Side-chain swaps in a nanobody against an oomycete SGNH esterase-domain protein

The starting design was a 118-residue nanobody, modelled with its CDR2, CDR3 and part of its framework against a helical stretch and neighbouring loops of an oomycete SGNH hydrolase-type esterase domain-containing protein. The structures and binding outcomes here were all computed predictions, and nothing was measured.

Target: MFANVVVAIRLYLALLWWKICGFLLYVMHVKSLKPANQYLHKAVIIGDDFAAGIGDYITIGNAGGIAQYLSPIIAQSDKVRHRWEIINAGVPGSTSADWLLNAARQNYKNVFSSRSMGDAEIVIVILGSVELRDPKASTFEVKKNLASLCDTLRKKGKKVCLATVASATPLASDTETIPLNTALEEFCKSTSTEEIPVVLGPRLDTYAFRRENSLAYDRFHFNSSGYKLLARNTADFLIPMMTAIEWSTWKKQLNQVEYDKALYD

Starting nanobody: QVQLVESGGGLVQAGGSLRLSCVVSGSSLSDYVPGWYRQAPGKQRELVAAIPNDDNIDYVDSVKGRFTISKDNAKKTVYLQMNSLKPEDTADYFCNLLHPRIPNFHVWGQGTQVTVSS

Folding the sequences together gives this model.
Amino acid sequence: MFANVVVAIRLYLALLWWKICGFLLYVMHVKSLKPANQYLHKAVIIGDDFAAGIGDYITIGNAGGIAQYLSPIIAQSDKVRHRWEIINAGVPGSTSADWLLNAARQNYKNVFSSRSMGDAEIVIVILGSVELRDPKASTFEVKKNLASLCDTLRKKGKKVCLATVASATPLASDTETIPLNTALEEFCKSTSTEEIPVVLGPRLDTYAFRRENSLAYDRFHFNSSGYKLLARNTADFLIPMMTAIEWSTWKKQLNQVEYDKALYD
Amino acid sequence: QVQLVESGGGLVQAGGSLRLSCVVSGSSLSDYVPGWYRQAPGKQRELVAAIPNDDNIDYVDSVKGRFTISKDNAKKTVYLQMNSLKPEDTADYFCNLLHPRIPNFHVWGQGTQVTVSS
């Protein structure tokens, strides 16, 4: 009972903080962090509360949520050689249907028609877990909507990292998400290509995320430890995609026979 | 200032082997994306092989299975082992370092001639 009040306060503060700071951080920090003459790539995180980082004490706009933990992991990787901007575009409370191209809410359009996020090369989708708390929710409809979203993203050339869907009751036995996550895995395997992959990424339904050490007081959202773990697991799927994009970028340069010895003389 | 010195070129009979070496001075090899290019008379310079990272080595189709690119970061040296050489492999071979983060930034060697006789 009192855990619900604490989580509600954190959710409210995170939502407010996320919106207020995101614009300021975009204007002040993203541009200042980018050297003018270096490669910069973008990855965007879309989805619901788990994308936004609800349940953590501190969540700050586009640089917050999982992005705050993921960015340093990527920056410290010995395999990732380019700079990567990791952008948090999670919309708390959003459903899989809200992210479809024709949805009344403009979630998809707000991200992929924007100048700041529309050119992202990788999309991380963390979506569905919150909507399954609604007793009217259909796992069949969630799968259908997530597949449609991934198809839309791939038609725009985006590499997709699709998270599994966590249980609405993570501490209880979870039989509802097994068929859904199995169907998502089959979808990724049958649809993915080397050029425009869609991989089943971090698994929110595993024991590591279904234990109290990873959960906030509401026993549903993650705490800081849970989001740090999510970021670490997500990085394992992102790094191969990032190195492939970096290779494509370098391959274009390698195939251009340009000679610029003068820069070193 | 980064400099590249190639060696190991020469005349070889078809079916033979050569090993090209490229010694890098003035910087660490691990900072760059090393590669080998070649230019036959009257043709454009083409990529032969590159090492963007240890997991992603790329070869042009015509040399796959015959050529092997490698590097030794301690010796600051990039190698191209060329086996089963064909007359169409005759070209000037150039060592190249592509800057990993700055676009349009290559460092070139002077090249070494490889001639494969029939």

Numbering runs sequentially along each chain, without an antibody scheme. The nanobody's Ala50, Pro52 and Asp58 lay against the target's helical Trp247, while Val33, Leu98 and Pro100 covered Trp250. CDR3 also reached the target's loop residues Gln38, Tyr39, Arg81 and His82. Each mutant was compared with the template, meaning the best design up to that point.

D31W, in CDR1, gave a poorer predicted binder. Asp31 had made no steady contact, whereas the tryptophan hydrogen-bonded through its backbone to the target's Arg81, and the nanobody's Arg101 gained a bond to Arg81's backbone. These gains did not explain the decline, though a large ring without a packing partner may have been a liability.

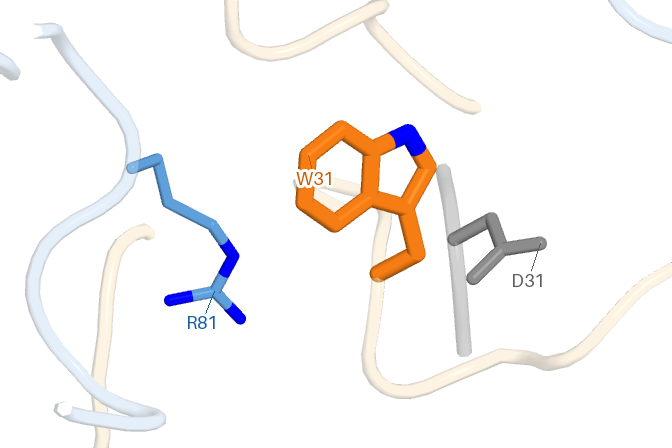
D31W beside Arg81, with the old side chain in gray, the new one in orange and target residues in blue. Here and below, any dashes link polar atoms that lie close in one sampled model; a bond that most other predictions lack is treated as absent in the text.

N53Q in CDR2 together with I102L in CDR3 left predicted binding about the same. Residue 53 went from grazing the target's Thr243 to resting on Trp250, and Leu102 settled against Gln38 where isoleucine had only skimmed that loop. The added contact brought no net benefit, so the template stayed.

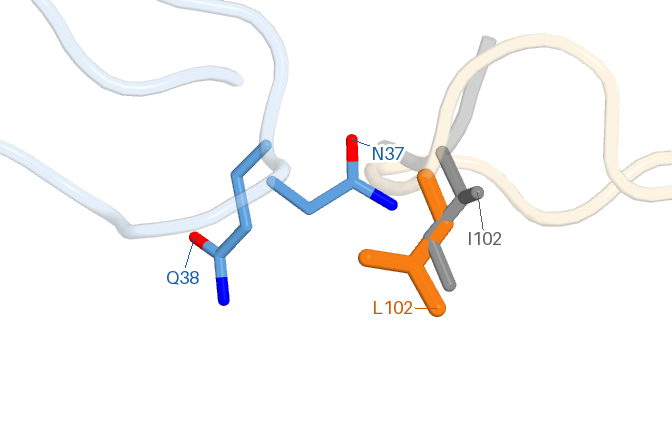
I102L with the target's Asn37 and Gln38.

N96Y, at the base of CDR3, was predicted to be tolerated, with no real gain. The tyrosine leaned on the target's Leu254, which asparagine had hardly reached. There seemed to be room for a ring here but little reward, and the swap was not kept.

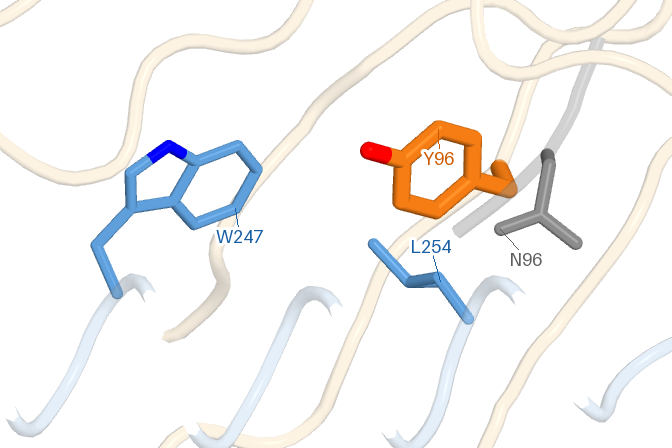
N96Y with the target's Trp247 and Leu254.

The CDR2 mutant D58G was expected to be a far weaker binder. Asp58 had lain against the target's Trp247 and formed a salt bridge with Lys251, and with glycine the complex could not be modelled reliably. Losing those side-chain contacts, loosening the backbone, or both could have been responsible.

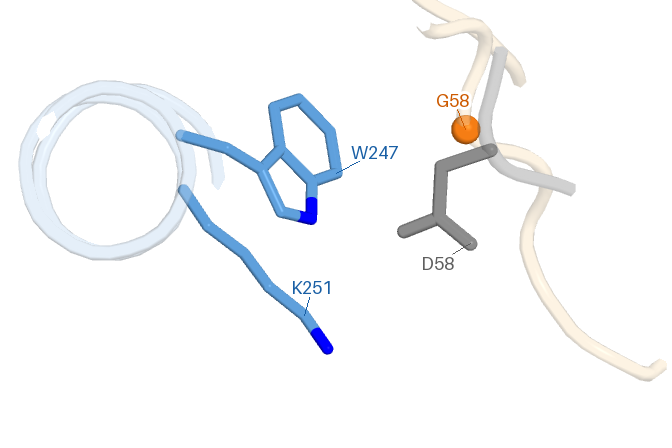
D58G with the target's Trp247 and Lys251.

Pairing P100M with I102L in CDR3 produced a better predicted binder, which became the template. Met100 kept proline's contacts with the target's Arg81 and Trp250, including backbone hydrogen bonds to His82 and Trp250, while Leu102 remained at the fringe. Elsewhere, the nanobody's Tyr37 shifted its packing from Leu254 to Val257, Ala50 moved from Trp247 to Leu254, and Asp55 lost a salt bridge to Lys79. Flexible methionine may have fitted better against the indole and the arginine's aliphatic stem, but neither swap was tested alone.

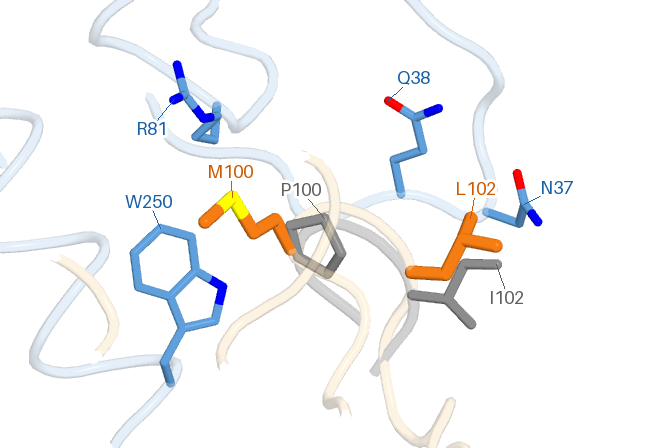
P100M and I102L with the target's Asn37, Gln38, Arg81 and Trp250.

L102A plus N104Q, both in CDR3, was predicted to be severely damaging. Leu102 had only brushed the target's Asn37 to Tyr39 loop, and Asn104 had bonded to Gln253 through its backbone, yet the mutant had no dependable docked structure. Such light side-chain involvement suggested an effect on loop shape, though the swap responsible could not be identified.

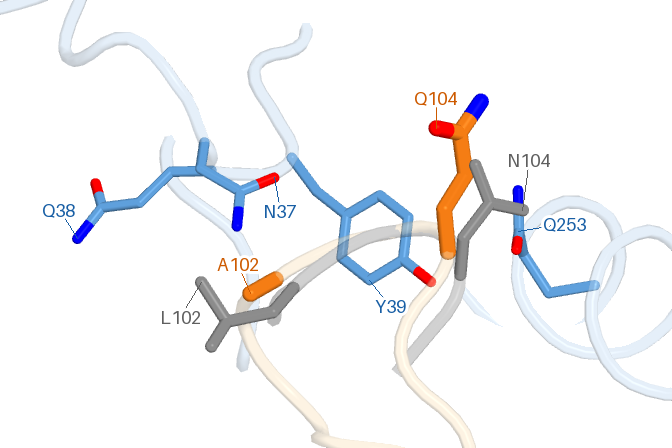
N104Q and L102A with the target's Asn37, Gln38, Tyr39 and Gln253.

With A50V in CDR2, the prediction hardly moved. Valine reached both Trp247 and Leu254 on the target, where alanine had packed only on Leu254, but the nanobody's Asn56 lost its contact with Trp247. One contact may simply have replaced another, and the template kept alanine.

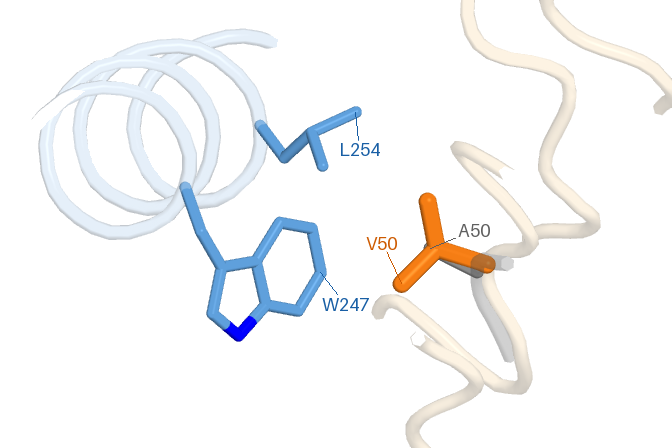
A50V with the target's Trp247 and Leu254.

The CDR2 double mutant N53D and N56Y was expected to be a stronger binder and took over as the template. Residue 53 had no steady contact before or after. Asn56 had touched only the target's Trp247, whereas Tyr56 spread across Thr243, Ala244 and Trp247, hydrogen-bonding to Thr243 and the backbone of Ala244. A ring with a polar tip plausibly suited this partly polar helix surface, although the gain belonged to the pair.

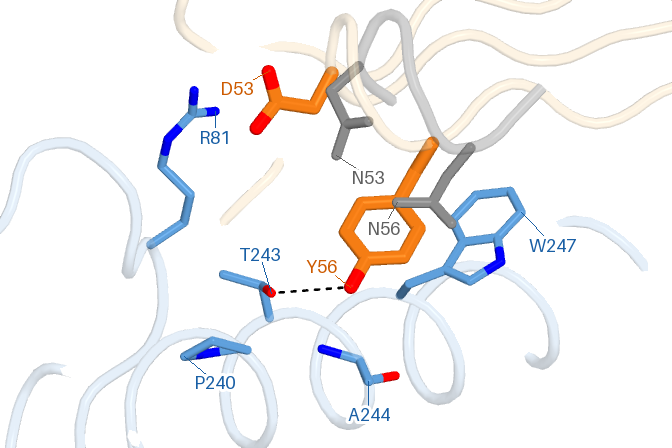
N56Y and N53D with the target's Arg81, Pro240, Thr243, Ala244 and Trp247.

Combining A50G with the reversion D53N, both in CDR2, yielded a poorer predicted binder. Ala50's contact with the target's Leu254 gave way to a glancing one between glycine and Trp247. Asn53 gained a hydrogen bond to the backbone of Lys79, but Tyr56 lost its bond to Thr243. Either the missing methyl group or the lost charge could have unsettled the loop.

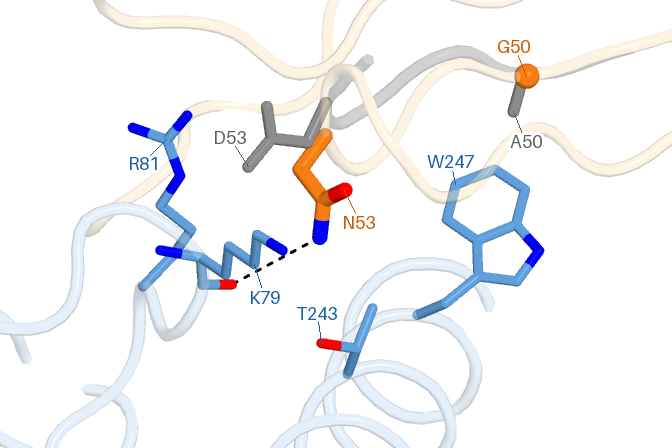
D53N and A50G, with the old binder laid onto the new pose, near the target's Lys79, Arg81, Thr243 and Trp247.

L98W with M100H, in CDR3, was expected to be a much weaker binder. Leu98 had nestled among the target's Trp250, Gln253 and Leu254, with Met100 also against Trp250, and no credible pose emerged once both were replaced. Two rigid rings may have crowded a surface that aliphatic chains had fitted.

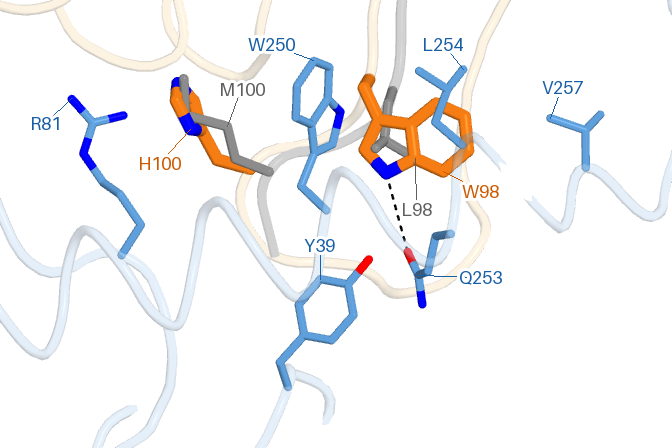
L98W and M100H with the target's Tyr39, Arg81, Trp250, Gln253, Leu254 and Val257.

For Y56S in CDR2 with M100R in CDR3, the predicted damage was large. Serine touched and hydrogen-bonded to the target's Trp247 but gave up tyrosine's hold on Thr243 and Ala244. Arg100 retained the backbone bonds and Trp250 packing, but placed a positive charge close to the target's Arg81. Lost coverage and charge repulsion were both plausible causes.

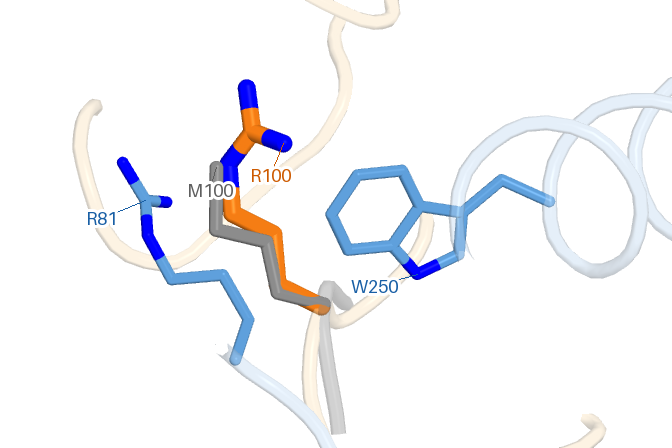
M100R with the target's Arg81 and Trp250.

P52A, in CDR2, was predicted to be advantageous and was carried into the template. Alanine lay against the target's Trp247 and Trp250 just as proline had, while the nanobody's Asp58 exchanged its salt bridge with Lys251 for simple packing. The contacts offered no clear explanation, though removing the proline ring may have let the loop relax. The salt bridge itself appeared dispensable in this setting.

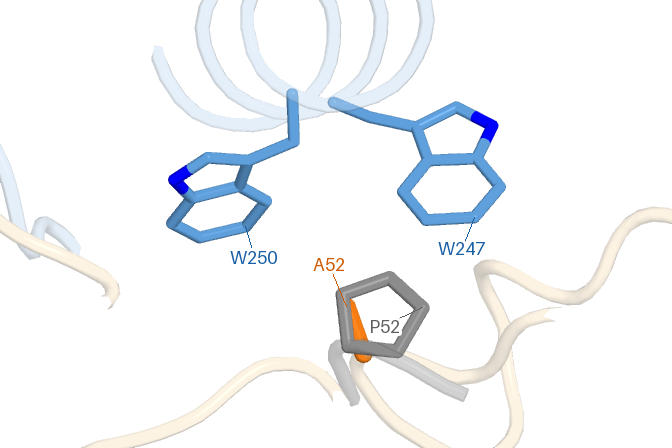
P52A with the target's Trp247 and Trp250.

The CDR3 swaps H99N and P103D made for a poorer predicted binder. His99's faint contacts with the target's Tyr39 and Trp250 disappeared, and Asp103 kept proline's packing on Tyr39 but not on Gln38. The nanobody's Asn104 also lost its backbone bond to Gln253, although Ala50 gained contact with Leu254. Proline may have been bracing the loop, but the two swaps were not separated.

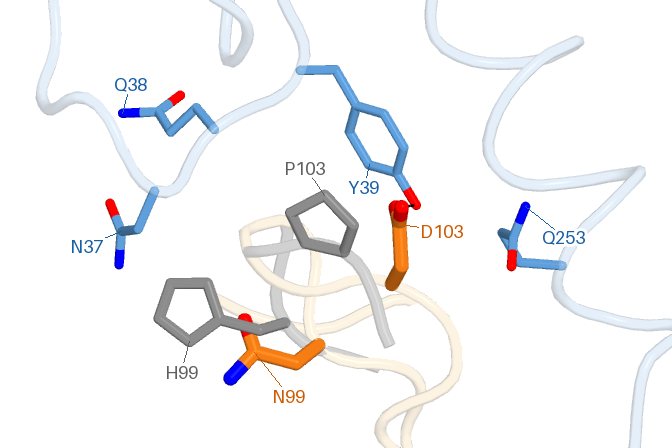
P103D and H99N with the target's Asn37, Gln38, Tyr39 and Gln253.

N104S, in CDR3, was predicted to be essentially neutral. Serine preserved the backbone hydrogen bond to the target's Gln253 and added one from its side chain. The new bond may only have replaced one to water, and the template kept asparagine.

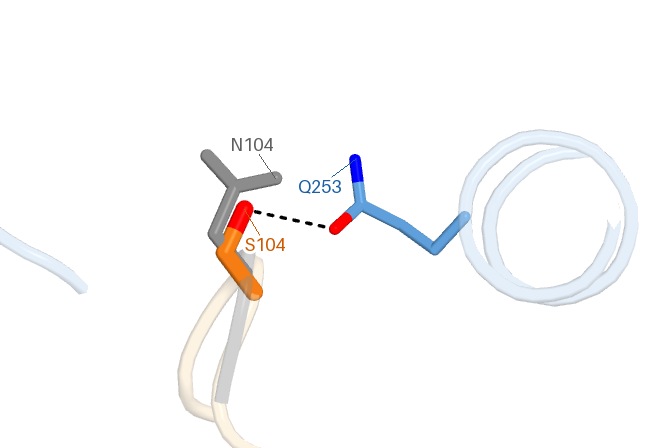
N104S with the target's Gln253.

The best design overall carried P52A, N53D, N56Y, P100M and I102L. It had a confidently modelled interface and was expected to be a far stronger binder than the start.

Final nanobody: QVQLVESGGGLVQAGGSLRLSCVVSGSSLSDYVPGWYRQAPGKQRELVAAIADDDYIDYVDSVKGRFTISKDNAKKTVYLQMNSLKPEDTADYFCNLLHMRLPNFHVWGQGTQVTVSS

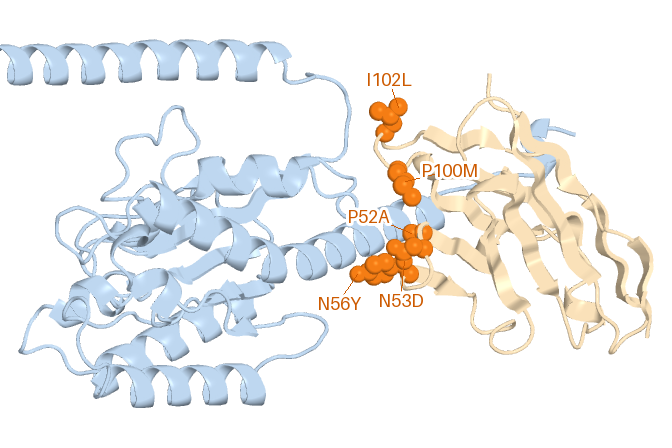
The whole final complex, with the target in pale blue, the nanobody in pale orange and side chains that differ from the start as orange spheres.

Taken together, the predictions favored a binder that covered the target's Trp247 and Trp250 closely. On the nanobody, that meant alanine at 52, alanine or valine at 50, leucine at 98 and methionine at 100, between Trp250 and Arg81. They also favored tyrosine at 56 to reach Thr243 and Ala244, and aspartate over glycine at 58, beside Trp247 and Lys251. Pro103 and CDR3's backbone bonds to Tyr39, His82, Trp250 and Gln253 looked worth preserving. The changes to avoid, mostly judged from paired swaps, were glycine at 50 or 58, serine at 56, rings at both 98 and 100, positive charge facing Arg81, L102A with N104Q, and H99N with P103D. Extra contacts at 31, 96 or 104 brought no predicted gain.